User: The target is a DUF2004 domain-containing protein from Myroides.

Target sequence: MVEHVYFKTIEQDWAGYSTSVLFSHSFFSEEVTIFLGPAYDEEGEEVEVPPTEVELTEMAQTYQLFVENIDLYLKAIQERAYEYYRAYYAHYYEDEAESGEPPLGIDAIEKHNPHIRELLYIRLLAGGIIILPIRYALDNEHGLEFRFTNGEITDVGGIDDTD

Starting binder: GIIFDISLDNEEYPDLSGNLVSVEQLPDGSYLVRMQVKDKETGEVLAEKTAKMPPDITILYLESLRALKQFIRRVAR

The predicted pose of the binder on its target:
Amino acid sequence: MVEHVYFKTIEQDWAGYSTSVLFSHSFFSEEVTIFLGPAYDEEGEEVEVPPTEVELTEMAQTYQLFVENIDLYLKAIQERAYEYYRAYYAHYYEDEAESGEPPLGIDAIEKHNPHIRELLYIRLLAGGIIILPIRYALDNEHGLEFRFTNGEITDVGGIDDTD
Amino acid sequence: GIIFDISLDNEEYPDLSGNLVSVEQLPDGSYLVRMQVKDKETGEVLAEKTAKMPPDITILYLESLRALKQFIRRVAR
């Protein structure tokens, strides 16, 4: 157990170290845990040492910018999630011959947004990286995960495909 | 109890396959997930590990897939 001025109590959790500070926003359905650092080291073993003070300070800066600019982050998520839907799912869900069901009619970002409300957690990594895995309502077998680096989306894909 | 016998082929490492071999719910409600990575041609188990997952079915499934993908990558190195 470690204390940090910004993250307060930091403890080992089921997927690495987490802060006692929770994240919430009205766009997402639930409050979520914030993980600090990776869950596994470079050898693939569970991390057993908390982030250093330097790493925690960097992650706090990353998270503060995220919170301060949350509307811009959410706009980017919504736009890129919709583009992802159009690229990989619309051929199925908007074509009754493929899905066997009436088209969903998702032709705008706001019509897609209800399907990306279930954020699983936030992971902060060194280097200004934020990982945001979402339980994607239209593909719950793969999810939808966003990787931000210094405020820009650097990858979008299924869970663990953004590395 | 939930039974996952999920096999995952990884196109980046086509000689390997991975699967969840068991999911055990612990007294505190969390799950202990066992996974294996095998040589796809021979079926030989190359490695096995366990991971703990929170008591949430959605997270259990998706994070088990993440853990398995990462485990395959580590075995391939």
């Amino acid at each position: 157990m470690v204390e940090h001025v910004y993250f307060k109590t930091i403890e080992q959790d089921w997927a690495g170290y987490s802060t006692s500070v929770l994240f919430s926003h009205s766009f997402f359905s639930e409050e979520v845990t914030i993980f600090l650092g990776p869950a596994y080291d470079e050898e693939g073993e569970e991390v057993e040492v908390p982030p250093t003070e330097v790493e925690l300070t960097e992650m706090a800066q990353t998270y503060q910018l995220f919170v301060e600019n949350i509307d811009l982050y959410l706009k980017a998520i919504q736009e890129r999630a919709y583009e992802y839907y159009r690229a990989y799912y619309a051929h199925y869900y908007e074509d009754e011959a493929e899905s066997g069901e009436p088209p969903l009619g998702i032709d705008a970002i706001e019509k897609h947004n209800p399907h990306i409300r279930e954020l699983l957690y936030i992971r902060l990594l060194a280097g200004g990286i934020i990982i945001l895995p979402i339980r994607y309502a239209l593909d719950n077998e793969h999810g939808l995960e966003f990787r931000f680096t210094n405020g820009e989306i650097t990858d979008v894909g299924g869970i663990d495909d953004t590395d | 109890g939930i039974i996952f016998d999920i096999s995952l082929d990884n196109e980046e490492y086509p000689d390997l396959s991975g699967n969840l071999v068991s999911v055990e719910q612990l007294p505190d409600g969390s799950y202990l997930v066992r996974m294996q990575v095998k040589d796809k041609e021979t079926g030989e188990v190359l490695a096995e590990k366990t991971a703990k997952m929170p008591p949430d079915i959605t997270i259990l499934y998706l994070e088990s897939l993440r853990a398995l993908k990462q485990f395959i990558r580590r075995v391939a190195r």

Every structure and binding effect discussed here is a computed prediction rather than a measurement.

Is I59D in the binder predicted to be harmful or helpful to the complex?

Advisor: Harmful. The binder's I59 sits in a loop against the target's W14, and with aspartate no reliable binding pose emerges. In this loop as it stands, a short, charged side chain may be a poor substitute for a hydrophobic one. The starting design remains the reference.

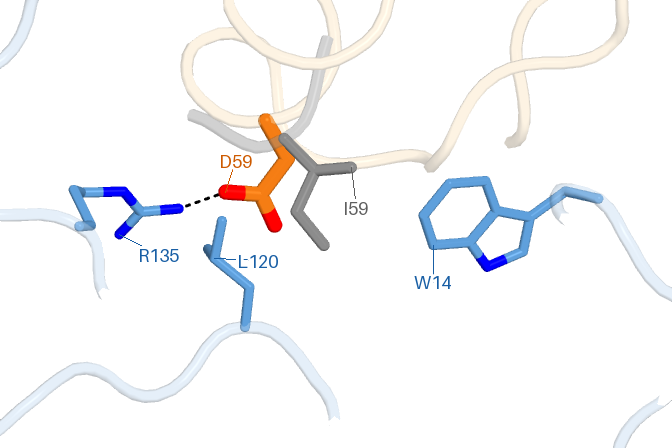
I59D near the target's W14, L120 and R135, with the old side chain gray, the new one orange and target residues blue. Only one of the repeated predictions is pictured each time, with dashes for its possible hydrogen bonds; a bond that most other predictions lack is treated as absent in the text.

User: State whether E63V is predicted to be favourable or unfavourable for binding.

Advisor: Unfavourable. E63, on the binder's helix, lies against the target's W14 and Y121 and hydrogen-bonds to Y121. Valine cannot make that bond and suits helices less well, which may explain why the variant has no dependable pose.

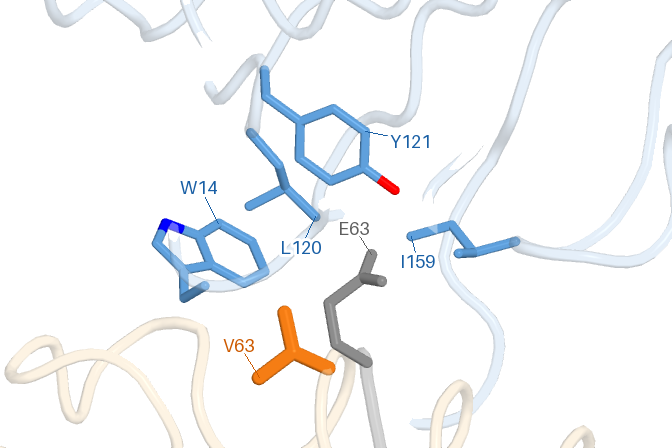
E63V with the target's W14, L120, Y121 and I159.

User: Is the expected effect of Y31W+I59Q on affinity positive, negative, or null?

Advisor: Negative. The binder's Y31, on its third strand, has no steady target contact, while I59 touches the target's W14. The complex becomes uncertain, and either the polar glutamine or the bulkier tryptophan could be responsible.

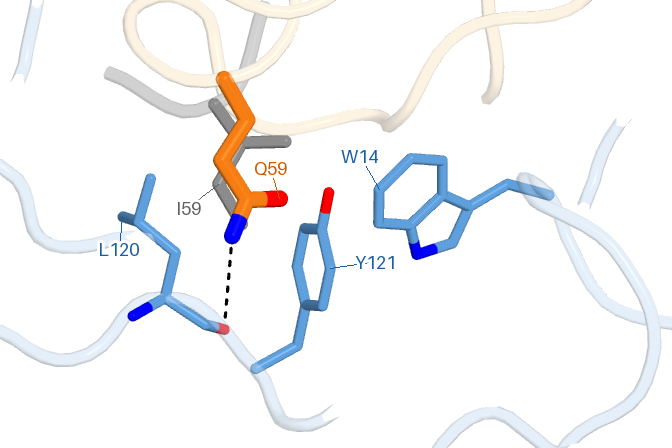
I59Q with the target's W14, L120 and Y121.

User: Is E63Y+R66N harmful or helpful to the modelled complex?

Advisor: Harmful, with no convincing pose. Both helix residues originally hydrogen-bond to the target's Y121, and R66 also forms salt bridges with its E145 and D160. Asparagine lacks arginine's reach and charge, though the two mutations' effects cannot be separated.

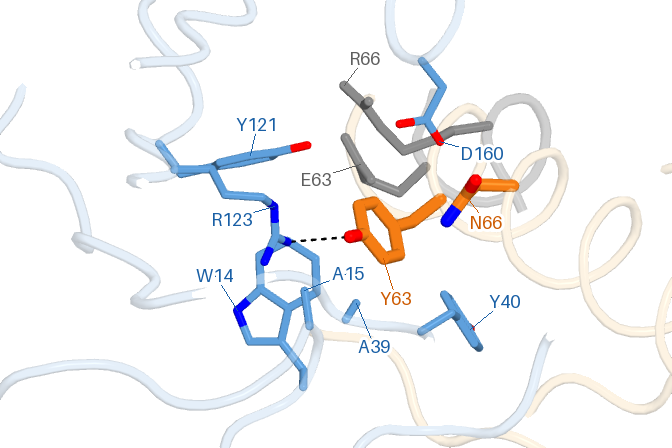
E63Y+R66N with target residues including W14, Y40, Y121 and D160.

User: Does L62D look favourable or unfavourable for predicted binding?

Advisor: Unfavourable. The binder's L62 nestles against the target's R135, H142 and I159, and the variant finds no reliable placement. Burying a carboxylate there probably costs more than the nearby arginine can repay.

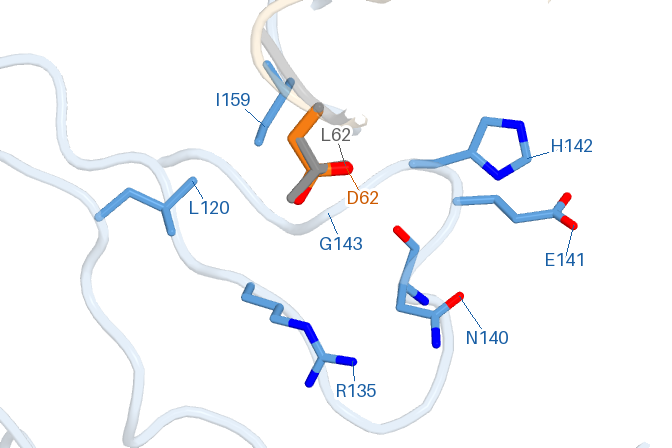
L62D laid onto the earlier design's pose, with target residues including R135, H142 and I159.

User: Is the computed effect of E12P on affinity positive, negative, or null?

Advisor: Strongly positive. Neither residue at this binder loop position touches the target steadily, and the binder's T58 even loses its hydrogen bond to the target's R135, so contacts do not explain the gain. Proline may stiffen the loop. The E12P variant becomes the reference.

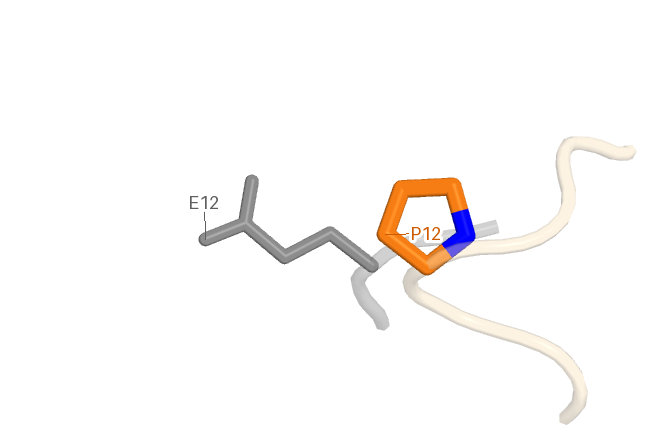
E12P, with no target residue close enough to be drawn.

User: Is K49Y+Q70Y predicted to harm or help the complex?

Advisor: Harm it, substantially. On the binder's fourth strand, K49 hydrogen-bonds to the backbone of the target's G44, whereas tyrosine only grazes E43 and G44. On the helix, Q70 bonds to the target's D160, whereas Y70 rests on Y40 and bonds to the backbone of D41.

The binder's R66 also loses its salt bridge with D160, and K69 its bond to the target's I159 backbone. A loosened hold on that loop may be the cost, though neither mutation is isolated.

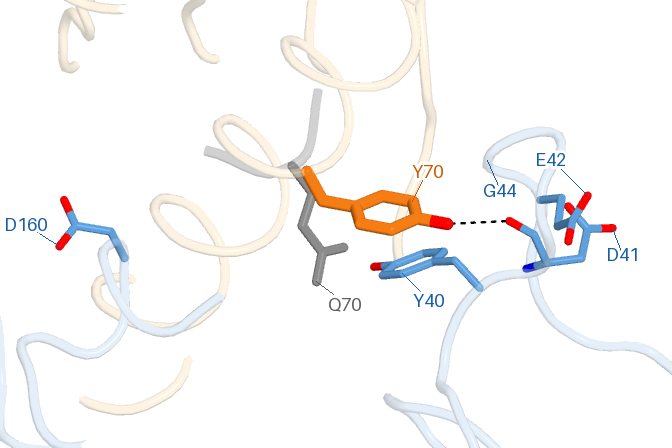
Q70Y with the target's Y40, D41, E42, G44 and D160.

User: State whether Y61R is expected to be favourable or unfavourable for binding.

Advisor: Very unfavourable. The binder's Y61, on the helix, lies against the target's E141. Arginine keeps that contact and adds a salt bridge, so the contacts do not account for the drop. Perhaps the ring supports the helix better than a flexible, charged chain.

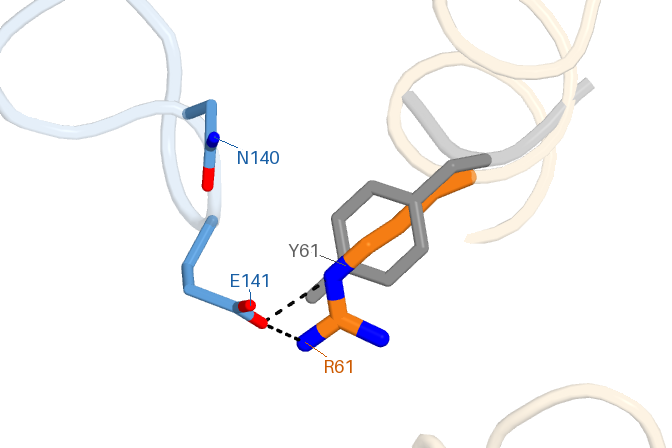
Y61R with the target's N140 and E141.

User: Is the predicted effect of P54A+L65K on affinity positive, negative, or null?

Advisor: Strongly negative. In the binder's loop, alanine keeps proline's contact with the target's W14. On the helix, L65 only brushes the target's E141, H142 and I159, while lysine bonds to the E141 backbone and pairs with D160.

Meanwhile, the binder's R66 loses its salt bridge with D160 and its hydrogen bond to Y121. Lysine may compete with it, but the alanine could also contribute.

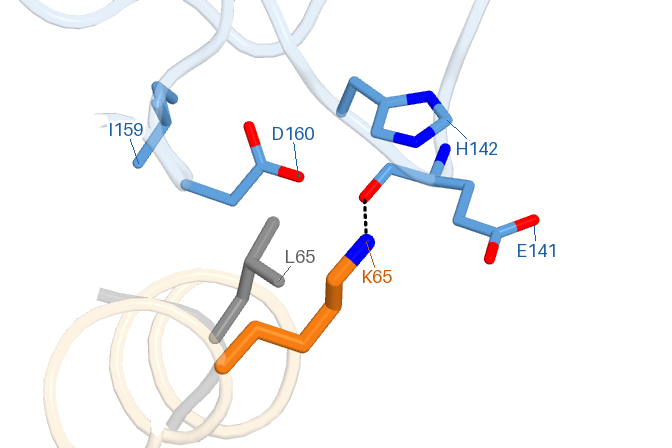
L65K with the target's E141, H142, I159 and D160.

User: Is I59D+L68W harmful or helpful to the predicted complex?

Advisor: Very harmful. The binder's I59 touches the target's W14, while L68, on the helix, has no steady target contact. No trustworthy pose remains. I59D alone already hurts the starting design, and tryptophan might also crowd the binder's fold.

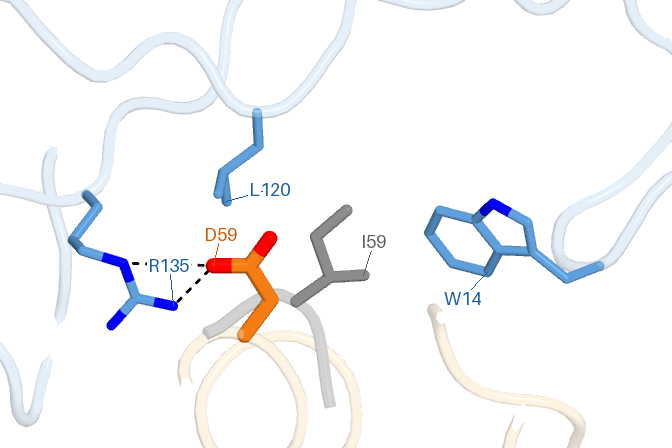
I59D with the target's W14, L120 and R135.

User: State whether R73Q is computed to be favourable or unfavourable for binding.

Advisor: Highly unfavourable. R73, late in the binder's helix, forms a salt bridge with the target's D160. With neutral glutamine the whole pose becomes uncertain, suggesting that this acidic loop needs a positive partner here.

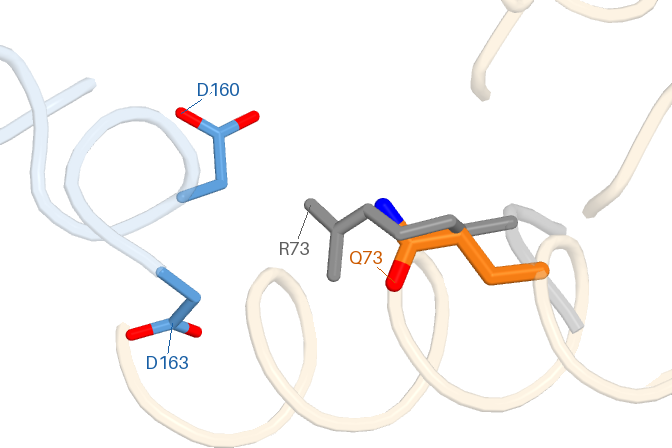
R73Q with the target's D160 and D163.

User: Is the modelled effect of R66F+R74T on affinity positive, negative, or null?

Advisor: Strongly negative. The binder's R66 links the target's Y121, E145 and D160, while R74 bonds to the backbone of its E42 and lies along E43 and G44. The variant has no credible pose. Removing positive charge opposite an acidic surface is a plausible cause, with each mutation's share unknown.

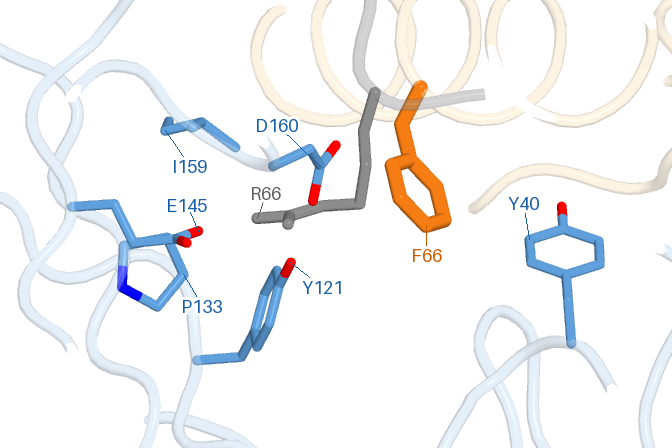
R66F with target residues including Y121, E145, I159 and D160.

User: Is P54Y expected to be harmful or helpful to the complex?

Advisor: Harmful. Both proline and tyrosine touch the target's W14, so the contacts offer no explanation. Proline may help shape this binder loop.

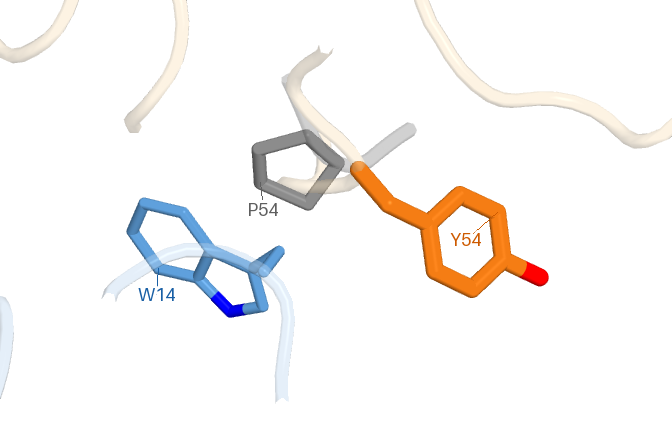
P54Y with the target's W14.

User: Is T58M+R66Q favourable or unfavourable for predicted binding?

Advisor: Very unfavourable, leaving no reliable pose. The binder's loop residue T58 rests against the target's R135, and glutamine cannot reproduce R66's salt bridges with E145 and D160. Each R66 replacement so far does poorly, which hints that the charge matters, but each comes with another mutation.

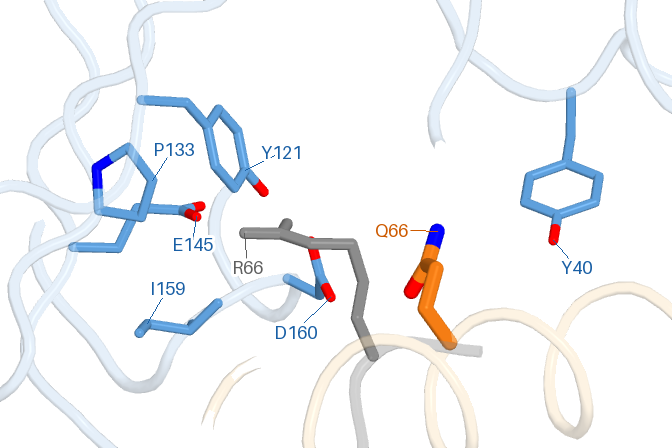
R66Q with target residues including Y121, E145, I159 and D160.

User: Is the expected effect of P54N+L62V on affinity positive, negative, or null?

Advisor: Strongly negative. The binder's P54 meets the target's W14, and L62 fits among its L120, R135 and I159. The variant cannot be placed with confidence. Valine may be too short for that site, or asparagine may loosen the loop.

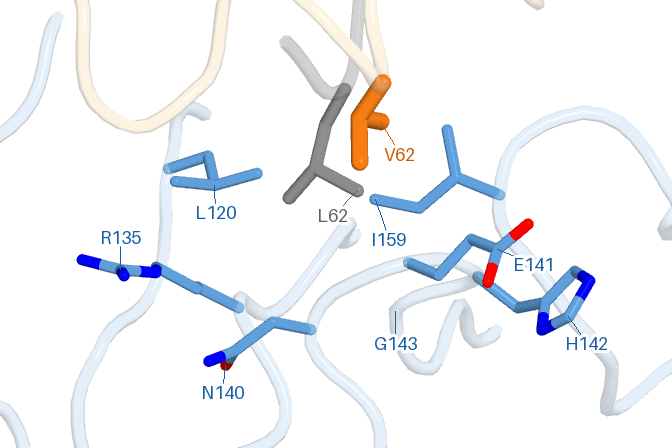
L62V with target residues including L120, R135, H142 and I159.

User: Is T58P+I59D predicted to be harmful or helpful to the complex?

Advisor: Helpful. In the reference, the binder's T58 touches the target's R135 and I59 touches W14. Now P58 lies against W14 and L120 and hydrogen-bonds to R135 through its backbone, while D59 meets L120 and forms a salt bridge with R135. The binder's I57 also reaches W14 and L62 gains H142 and G143, although K49 loses its bond to G44.

Since I59D fares poorly in the earlier variants, proline plausibly takes over the hydrophobic role and positions aspartate toward R135. T58P is untested alone, so the credit goes to the pair. Both join E12P in the new reference.

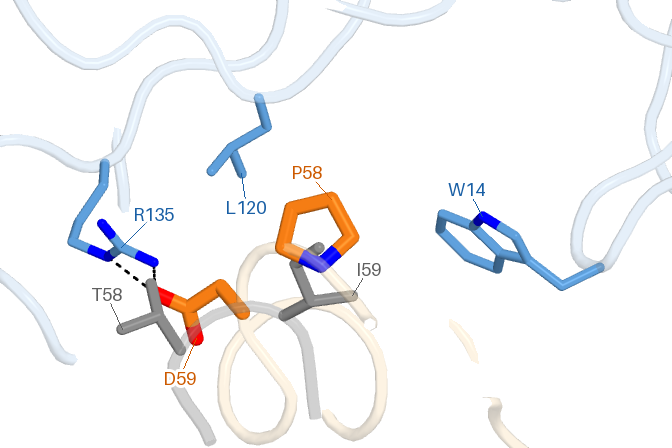
T58P+I59D with the target's W14, L120 and R135, the old binder laid onto the new pose.

User: State whether D9I is predicted to be favourable or unfavourable for binding.

Advisor: Unfavourable. Neither residue in this binder loop contacts the target steadily, so the interface gives no reason. Aspartate may suit the loop's shape better.

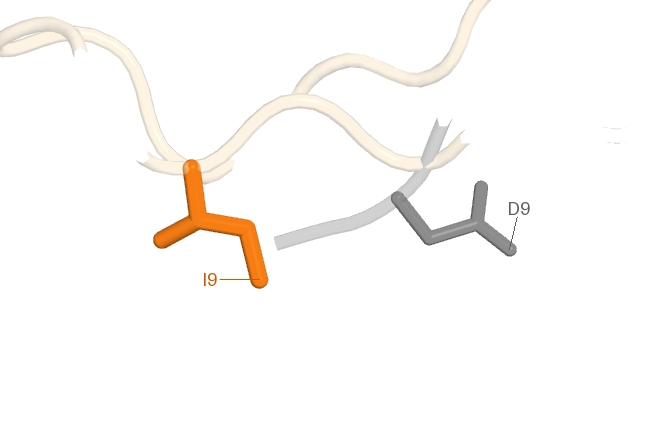
D9I, with the old binder laid onto the new pose and no target residue close enough to be drawn.

User: Is the computed effect of D15G on affinity positive, negative, or null?

Advisor: Roughly null. This binder loop position has no steady target contact with either residue and appears to tolerate glycine. The reference keeps D15.

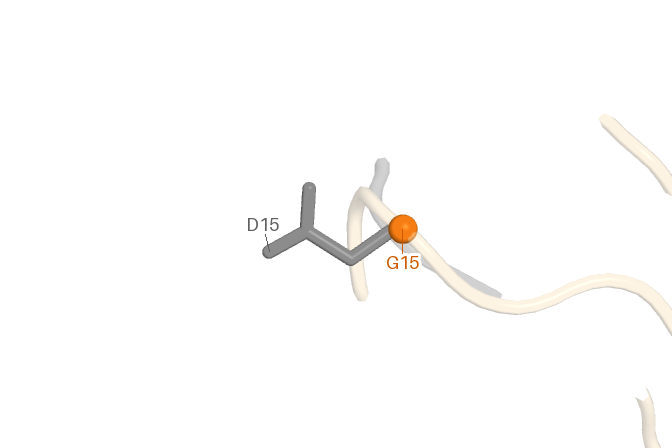
D15G, with no target residue close enough to be drawn.

User: Which design is best overall, and what does this target want from a binder?

Advisor: The best is E12P+T58P+I59D, predicted to be far better than the start, with a confidently modelled interface.

Final binder: GIIFDISLDNEPYPDLSGNLVSVEQLPDGSYLVRMQVKDKETGEVLAEKTAKMPPDIPDLYLESLRALKQFIRRVAR

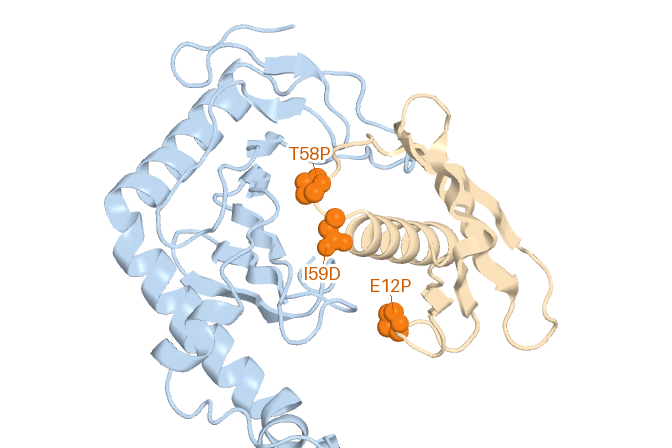
The final complex, with the target pale blue, the binder pale orange and side chains that differ from the start as orange spheres.

The predictions favor a binder loop that covers the target's W14 and L120 with nonpolar residues, here P54, I57 and P58, and offers D59 to the target's R135. That aspartate pays off only alongside P58. Away from the interface, they favor proline at binder position 12 and keeping D9.

On the binder's helix, they favor aromatic Y61 beside the target's E141, hydrophobic L62 against L120, R135, H142 and I159, and E63 bonding to Y121. Further along, long basic side chains at 66, 69 and 73, with polar Q70, engage the acidic patch of E145, D160 and D161, while R74 lies along E43 and G44. Of these last positions, only 73 is tested alone.

The predictions argue against removing those positive charges, putting an acid at 62, or replacing P54 or E63. They also caution against adding basic residues merely because an acid is nearby: the variants with R61 or K65 each gain a salt bridge and still fare far worse.